The target is the ribonuclease P/MRP 14 subunit from Percomorphaceae.

Target sequence, possibly a single domain: MKPADQKDESPVYQRVVLKNASPYHYMKVCLVLENESTRLSAVELKQFIITGLKSLYGEVGAALNFDVLKYDADTLTAFLRVYSRGLVKLWSSLTLLGSYQNQACAFRVLQVSPFLLALTGNSRELQ

Starting nanobody, numbered sequentially along the chain: QVQLQESGGGLVQAGGSLRLSCAASAAISSFYNLGWYRQAPGKERAAAAAAIGPDLTVAADSVKGRFTISRDNAKNTVYLQMNSLKPEDTAVYYCAAGGNDYRSRRYWGQGTQVTVSS

Computed backbone of the complex, before any changes:
Amino acid sequence: MKPADQKDESPVYQRVVLKNASPYHYMKVCLVLENESTRLSAVELKQFIITGLKSLYGEVGAALNFDVLKYDADTLTAFLRVYSRGLVKLWSSLTLLGSYQNQACAFRVLQVSPFLLALTGNSRELQ
Amino acid sequence: QVQLQESGGGLVQAGGSLRLSCAASAAISSFYNLGWYRQAPGKERAAAAAAIGPDLTVAADSVKGRFTISRDNAKNTVYLQMNSLKPEDTAVYYCAAGGNDYRSRRYWGQGTQVTVSS
Repeated sequence: MKPADQKDESPVYQRVVLKNASPYHYMKVCLVLENESTRLSAVELKQFIITGLKSLYGEVGAALNFDVLKYDADTLTAFLRVYSRGLVKLWSSLTLLGSYQNQACAFRVLQVSPFLLALTGNSRELQ
Repeated sequence: QVQLQESGGGLVQAGGSLRLSCAASAAISSFYNLGWYRQAPGKERAAAAAAIGPDLTVAADSVKGRFTISRDNAKNTVYLQMNSLKPEDTAVYYCAAGGNDYRSRRYWGQGTQVTVSS
């Protein structure tokens, strides 16, 4: 005979479904370049990502809305926001980029979450 | 040094199908990214389809539903199945393999020509 507590597990499934309905996903990414002294402004970083989107998905990809919420130019670390339906396009474009101004590079996707604060563990990184 | 060799290109009528193969000199299971890129005359090389890690495949919107990337680890071969071909699919197709880190070099084949006649 199972205890009556087994019925309480249904609310857990409902909460998970509600979380998965988030309109946005957030990504913490780091650009790693062969030349470690190379720096990009936030504008240059966004344009570079757009070239990857355009290369894979054409003008529709170039029009994909995403935001650079925070960017540390010394560590080349960025927090990106994108509509959830655009996440795979953004992620794949970041992954397939491999060259910046004729030098080898890679984006490391460090975290992905529908909740921005889950990426930082510390809200001060957002300031 | 990894060598990639494409095969299976050629002339095909619009609406037809081709299967491209890419034989690798090293185990393809060791690469995070496997992909097919194409370059049409006068255009930049662009990704057509890719396998990113073990579970994700993507295709460019221009070929979505028509092109499928796959792999056979036992044969060290990556495939591109191209269906419902259109004249605008005419291009040199390149196989690429690499990691997600700049230190994991991206390797390219020499390309195979696909020509789709109307």

All structures and binding outcomes here are computer predictions, not measurements.

## Candidate 1

The starting nanobody serves as the reference, and its CDR3 receives Tyr102Pro and Arg106Tyr. Predicted binding is greatly reduced. In the reference, binder Tyr102 has no stable contact, while Arg106 brushes target Thr95, Leu96, Leu97 and Gly98, where a helix gives way to a loop. The candidate cannot be placed reliably on the target. Proline may constrain CDR3, or tyrosine may be a poor substitute for the flexible, charged arginine, but the two effects cannot be separated.

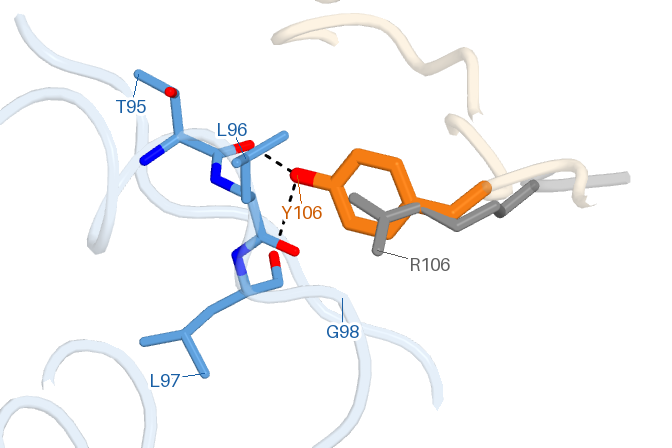
Arg106Tyr beside target Thr95 to Gly98, with the old side chain in gray, the new one in orange and target residues in blue. Each close-up shows one of several predicted models, with close polar atoms joined by dashes; the text goes by what most predictions agree on, which may be fewer bonds.

## Candidate 2

Leu56Ala and Val58Ser in CDR2, together with Arg106Phe, are predicted to be very harmful. In the reference, binder Leu56 rests against target Val88 and binder Val58 against target Ser92, both on a helical surface. Shortening the two side chains probably removes nonpolar packing, while phenylalanine discards arginine's polar tip. No dependable complex emerges to show which loss matters most.

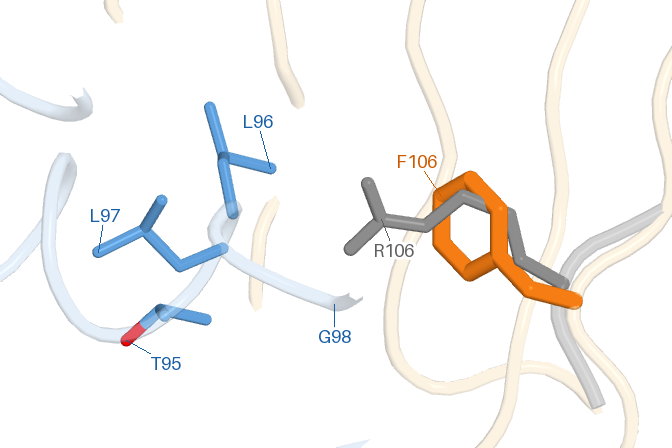
Arg106Phe, overlaid on the reference pose, near target Thr95 to Gly98.

## Candidate 3

Asn33Gln in CDR1 is combined with Ile52Tyr and Val58Thr in CDR2, and predicted binding is sharply reduced. Binder Asn33 only grazes target Thr95, but Ile52 lies against target Ser92, Thr95 and Leu96, and Val58 also meets Ser92. Tyrosine may crowd this patch, and threonine puts a hydroxyl where valine has a methyl group. The candidate's position is too uncertain to check either idea.

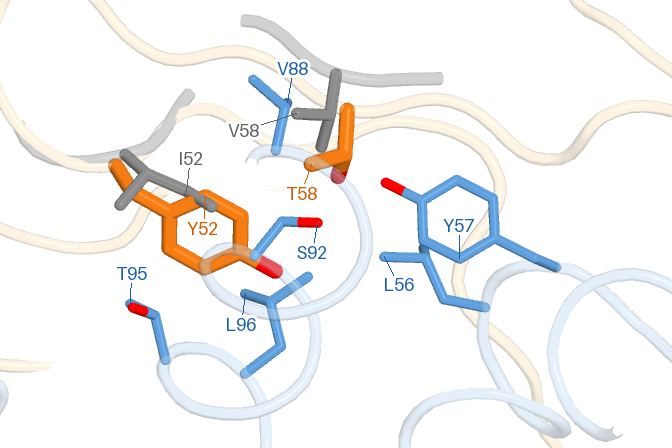
Ile52Tyr and Val58Thr, overlaid on the reference pose, with target Val88, Ser92, Thr95 and Leu96.

## Candidate 4

The replacements Ala50Tyr and Tyr102Phe are predicted to be strongly harmful. Binder Ala50, in CDR2, sets its methyl group against target Leu96, so there may be little room for an aromatic ring. Tyr102Phe merely removes a hydroxyl from a residue with no lasting contact. Crowding at position 50 is the likelier cause, although it is not isolated and the candidate has no well-defined binding mode.

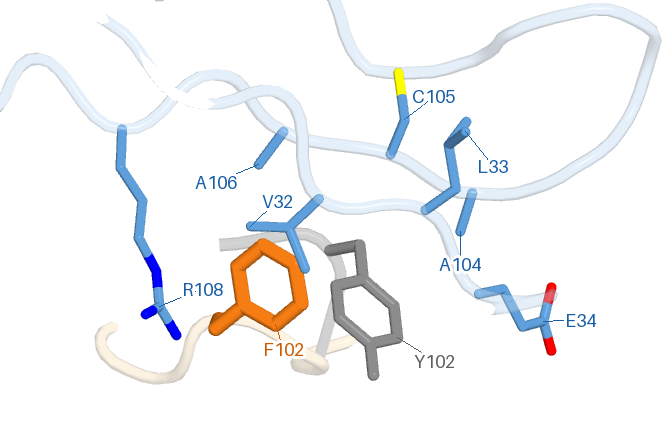
Tyr102Phe, superimposed on the reference pose, with target Val32 to Glu34, Ala104 to Ala106 and Arg108.

## Candidate 5

With Arg106His alone, predicted binding is reduced. Arginine's light contact with target Thr95 to Gly98 gives way to an uncertain placement of the binder. Histidine is shorter and usually uncharged, so reach or hydrogen bonding may be what is missing. A single replacement such as this shows that a residue can matter even when its contacts look slight.

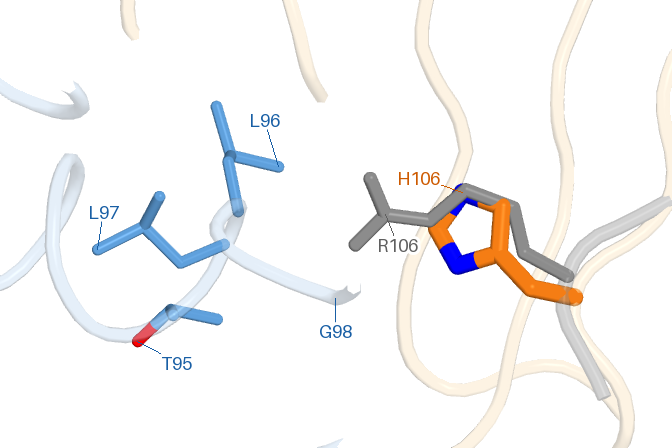
Arg106His, set on the reference pose, beside target Thr95 to Gly98.

## Candidate 6

Ala50Arg paired with Tyr102Ser is predicted to be harmful. Arginine brings length and charge to the spot where alanine meets target Leu96, a plausible mismatch with that nonpolar side chain. Serine removes a CDR3 ring that has no regular partner on the target. Without a trustworthy pose for the candidate, the loss cannot be assigned to either.

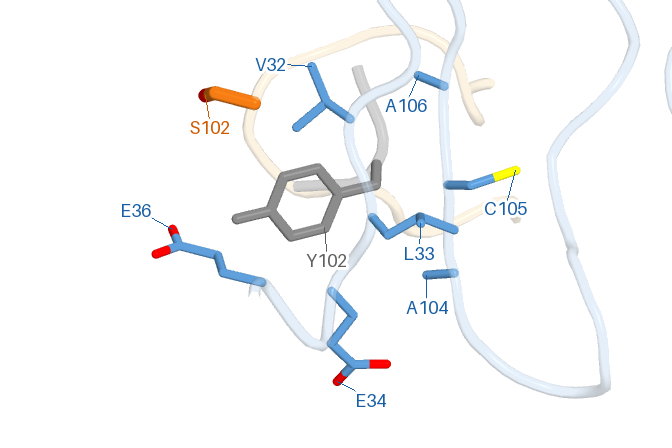
Tyr102Ser, overlaid on the reference pose, with target Val32 to Glu34 and Ala104 to Ala106.

## Candidate 7

The single replacement Ile52Phe reduces predicted binding. Isoleucine fits against target Ser92, Thr95 and Leu96, whereas the phenylalanine variant finds no clear position. Both side chains are hydrophobic, which suggests that this helical surface also selects for size and shape.

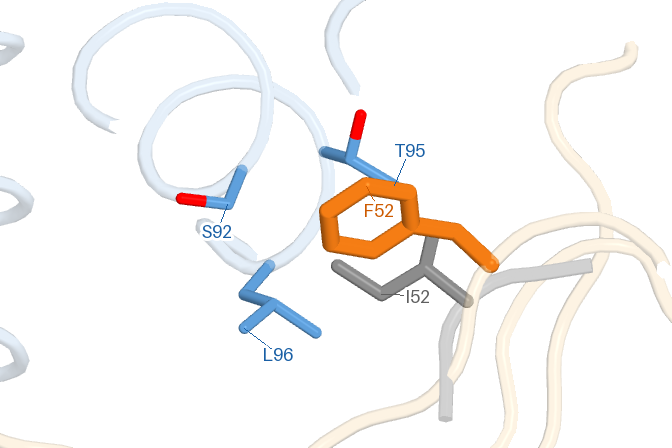
Ile52Phe with target Ser92, Thr95 and Leu96.

## Candidate 8

Asn100Asp, in CDR3, is predicted to be harmless, leaving binding essentially unchanged. Asparagine skims target Thr95 and Phe107, and aspartate makes similarly faint contact with target Ala106, Phe107 and Val109. The two side chains are nearly the same shape, and such a loosely held position can probably accommodate the charge. With no gain, the reference keeps Asn100.

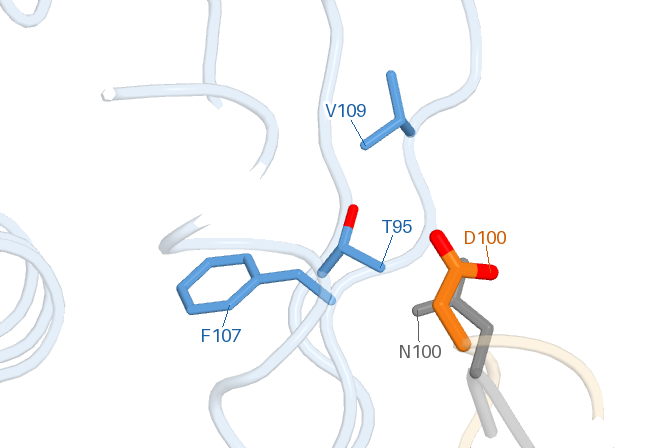
Asn100Asp with target Thr95, Phe107 and Val109.

## Candidate 9

When Val58Glu and Arg103Lys are made together, predicted binding is much reduced. Binder Arg103, in CDR3, has no consistent contact, and lysine preserves its charge. Glutamate is the more drastic change, putting a carboxylate where valine lies against target Ser92. The cost of stripping water from that charge could explain the result, though no reliable complex confirms it.

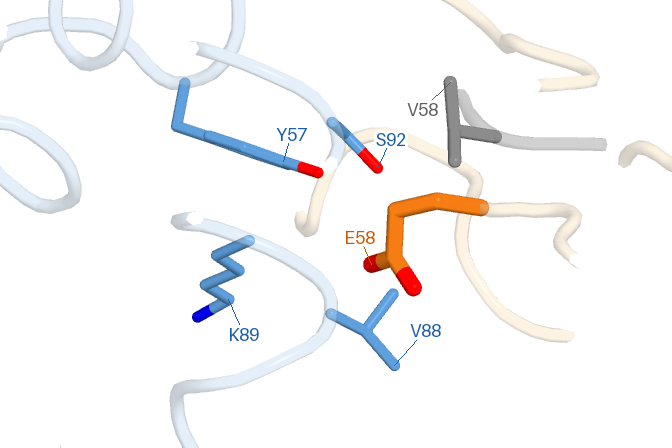
Val58Glu with target Tyr57, Val88, Lys89 and Ser92.

## Candidate 10

Ile52Thr by itself is predicted to be harmful. Threonine keeps isoleucine's branching but offers target Ser92, Thr95 and Leu96 a smaller, more polar surface, and the binder's placement becomes doubtful. Taken with Ile52Phe, this suggests that the site prefers a medium-sized aliphatic side chain.

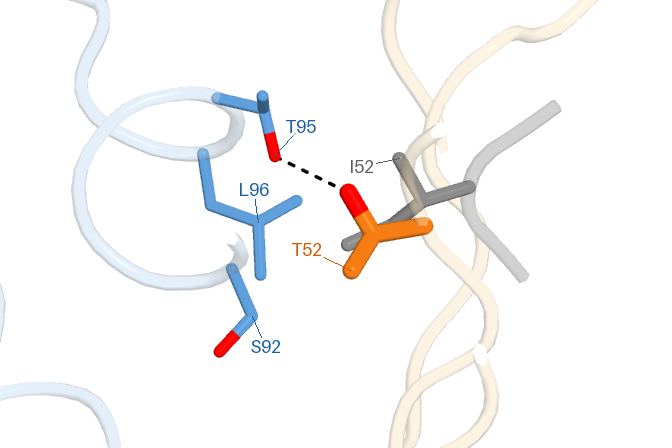
Ile52Thr beside target Ser92, Thr95 and Leu96.

## Candidate 11

This candidate carries Asn33Gly, Asn100Gly and Asp101Glu, and its predicted binding is greatly reduced. The original contacts are all marginal: binder Asn33 with target Thr95, Asn100 with target Thr95 and Phe107, and Asp101 with target Arg108. They hardly explain so large a loss. Two new glycines may make the loops too flexible, which would be consistent with the poorly defined complex.

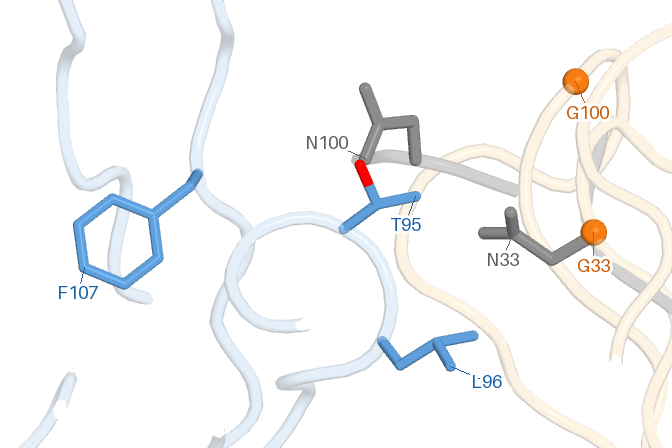
Asn100Gly and Asn33Gly, superimposed on the reference pose, with target Thr95, Leu96 and Phe107.

## Candidate 12

Ile52His with Asn100Trp is predicted to be very harmful. Histidine puts a polar ring in place of the aliphatic contact with target Ser92, Thr95 and Leu96, at a position already seen to be sensitive. Tryptophan adds considerable bulk where asparagine just reaches target Thr95 and Phe107. Either could contribute, and the new contacts cannot be determined.

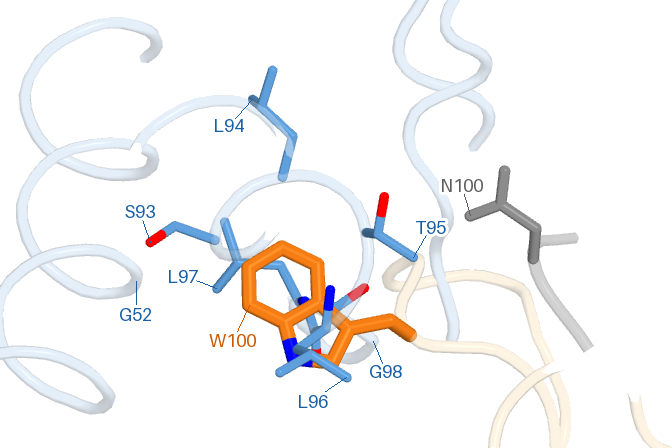
Asn100Trp, set on the reference pose, with target Gly52 and Ser93 to Gly98.

## Candidate 13

With Asn33Ala alone, predicted binding is improved. Alanine grazes target Thr95 just as asparagine does, so the contacts do not explain the gain. One possibility is that removing the amide lets neighboring residues settle against the target, without the flexibility that glycine would add. This candidate becomes the reference.

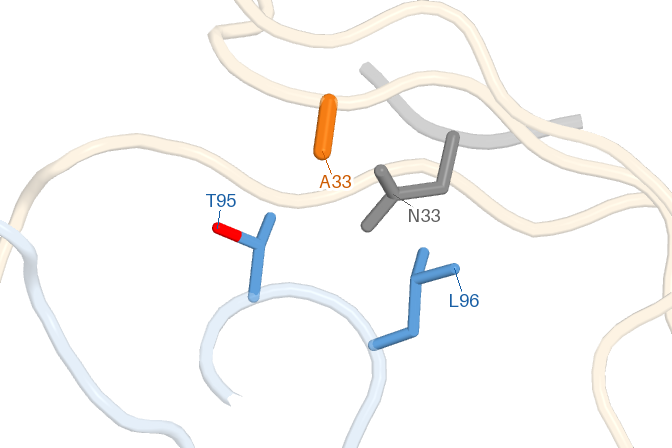
Asn33Ala beside target Thr95 and Leu96.

## Candidate 14

Adding Gly99Leu and Ser104Gly in CDR3 is predicted to be helpful. Neither original residue has a persistent contact. Binder Leu99 now brushes target Thr95 and Ala106, and Gly104 comes just within reach of target Val32, Cys105 and Ala106. CDR3 appears to lie closer to the target's strands, although neither replacement can be credited alone. Both join Asn33Ala in the reference.

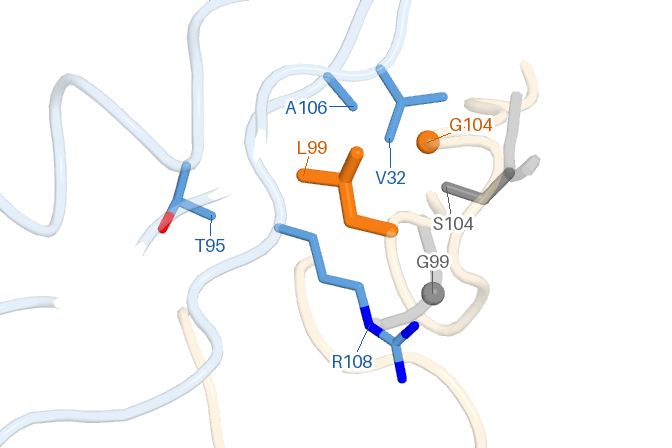
Gly99Leu and Ser104Gly with target Val32, Thr95, Ala106 and Arg108.

## Candidate 15

Tyr32Gly, Tyr102Trp and Arg106Val together leave predicted binding severely reduced. In the current reference, binder Tyr32, in CDR1, hydrogen-bonds to target Trp91 and leans on Thr95. Binder Arg106 now donates hydrogen bonds to the backbone of target Thr95, Leu96 and Leu97, while Tyr102 only skims target Arg108. Glycine and valine cannot supply those side-chain hydrogen bonds, a likely reason why no convincing complex forms.

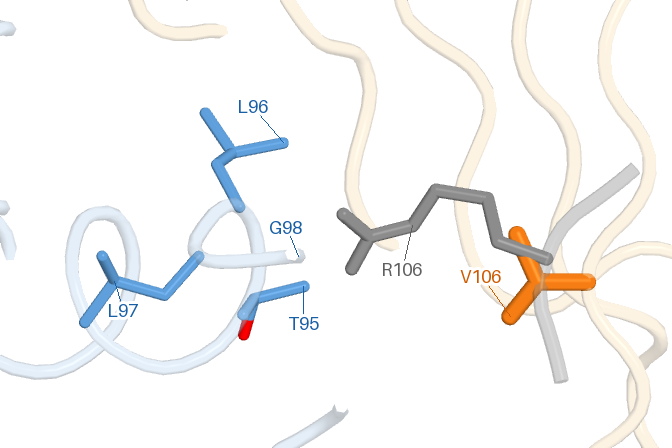
Arg106Val, overlaid on the reference pose, near target Thr95 to Gly98.

## Candidate 16

On its own, Arg106Trp is predicted to be strongly harmful. Tryptophan does settle against target Leu96 and Gly98, but arginine's hydrogen bonds to the target backbone disappear. The effect spreads to the framework: binder Tyr37 and Ala47 lose their packing against target Leu96, and binder Asp61 loses its main-chain hydrogen bond with target Leu56. Carbonyls exposed at the end of a helix suit a positively charged donor, so arginine may anchor the binder in a way that nonpolar bulk cannot.

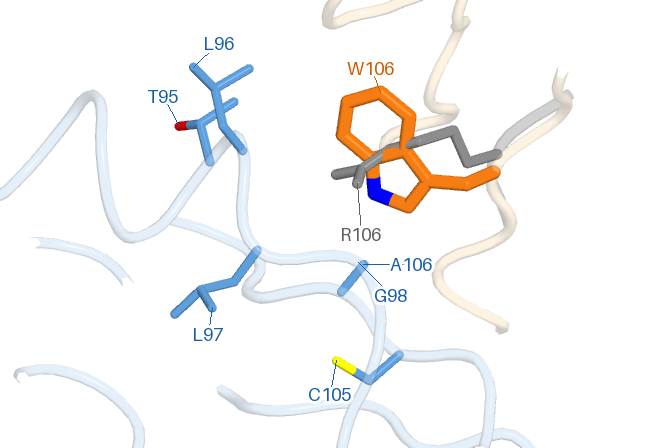
Arg106Trp with target Thr95 to Gly98, Cys105 and Ala106.

## Candidate 17

Predicted binding is greatly reduced by the combination of Val58Ala, Tyr102Gln and Arg106Ser. Alanine offers less surface to target Ser92, and glutamine replaces a ring in faint contact with target Arg108. Serine is polar but probably too short to reach the carbonyls that arginine binds. These remain inferences, because the candidate's pose is unresolved.

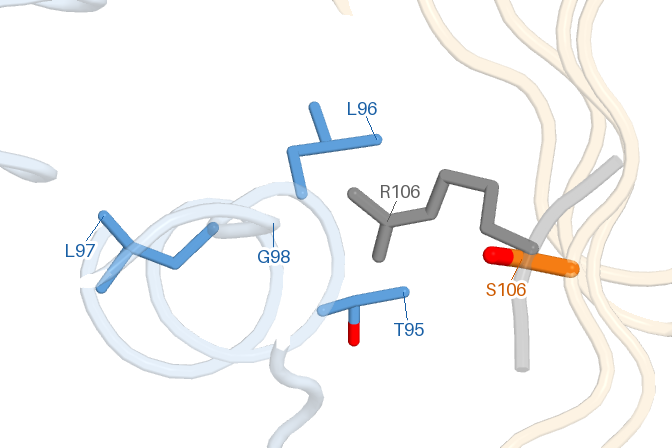
Arg106Ser, superimposed on the reference pose, beside target Thr95 to Gly98.

## Candidate 18

The CDR3 replacements Gly98Lys, Leu99Ala and Gly104Ala are predicted to be very helpful. Where binder Gly98 has no stable contact, Lys98 lies against target Thr95 and hydrogen-bonds to the backbone of target Phe107, roles that suit a long aliphatic stem ending in an amine. Binder Ala99 gives up leucine's weak contacts, while Ala104 packs against target Val32, which glycine only grazes.

Unchanged residues gain as well. Binder Tyr32 now meets target Val109, and the backbones of binder Asn100 and Asp101 hydrogen-bond to target Arg108. The loop seems to seat better along the strand, though each replacement's share is unknown. All three are kept.

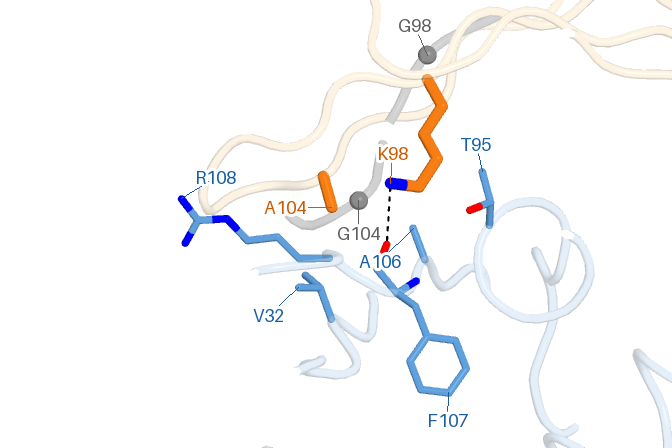
Gly104Ala and Gly98Lys with target Val32, Thr95, Ala106, Phe107 and Arg108.

## The resulting design

Candidate 18 is the best design overall, with predicted binding greatly improved over the starting nanobody. Its net replacements are Asn33Ala, Gly98Lys, Gly99Ala and Ser104Ala.

Final sequence: QVQLQESGGGLVQAGGSLRLSCAASAAISSFYALGWYRQAPGKERAAAAAAIGPDLTVAADSVKGRFTISRDNAKNTVYLQMNSLKPEDTAVYYCAAKANDYRARRYWGQGTQVTVSS

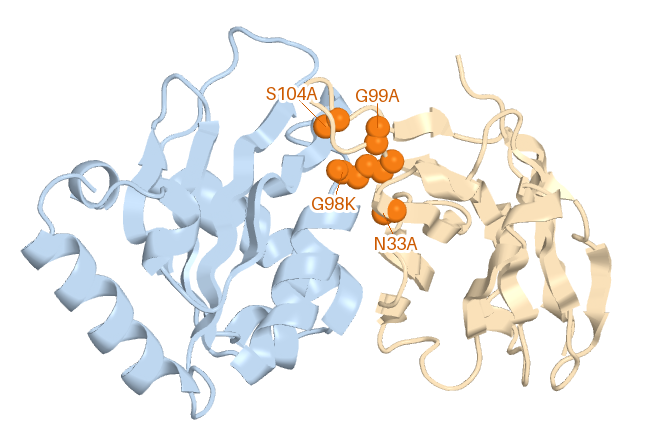
The whole final complex, with the target in pale blue, the binder in pale orange and side chains that differ from the start as orange spheres.

The predictions favor a binder that covers the target's helical face with closely fitting, mostly nonpolar side chains. Binder Leu56 meets target Val88, Val58 and Ile52 meet target Ser92, and Ile52 also covers target Thr95. Target Leu96 is held by binder Ala47, Ala50 and Tyr37, the last also bonding to its backbone. Binder Tyr32 likewise combines packing with a hydrogen bond, here to target Trp91. Framework Ala60 and Asp61 extend the interface to target Leu56 and Tyr57.

They also favor long, positively charged donors directed at the target backbone: binder Arg106 for target Thr95 and Leu97 and, as part of a joint change, binder Lys98 for target Phe107. Small side chains suit the surroundings, with alanine at binder positions 33, 99 and 104, while the main chain at positions 100 and 101 engages target Arg108. Position 100 tolerates aspartate, at least in the starting design.

The clearest things to avoid are replacing binder Arg106 with a ring and making Ile52 aromatic or polar. On the weaker evidence of combined replacements, the predictions also disfavor short side chains at binder position 106, bulk at 50, smaller or polar residues at 56 and 58, loss of Tyr32, and glycine at 33 and 100.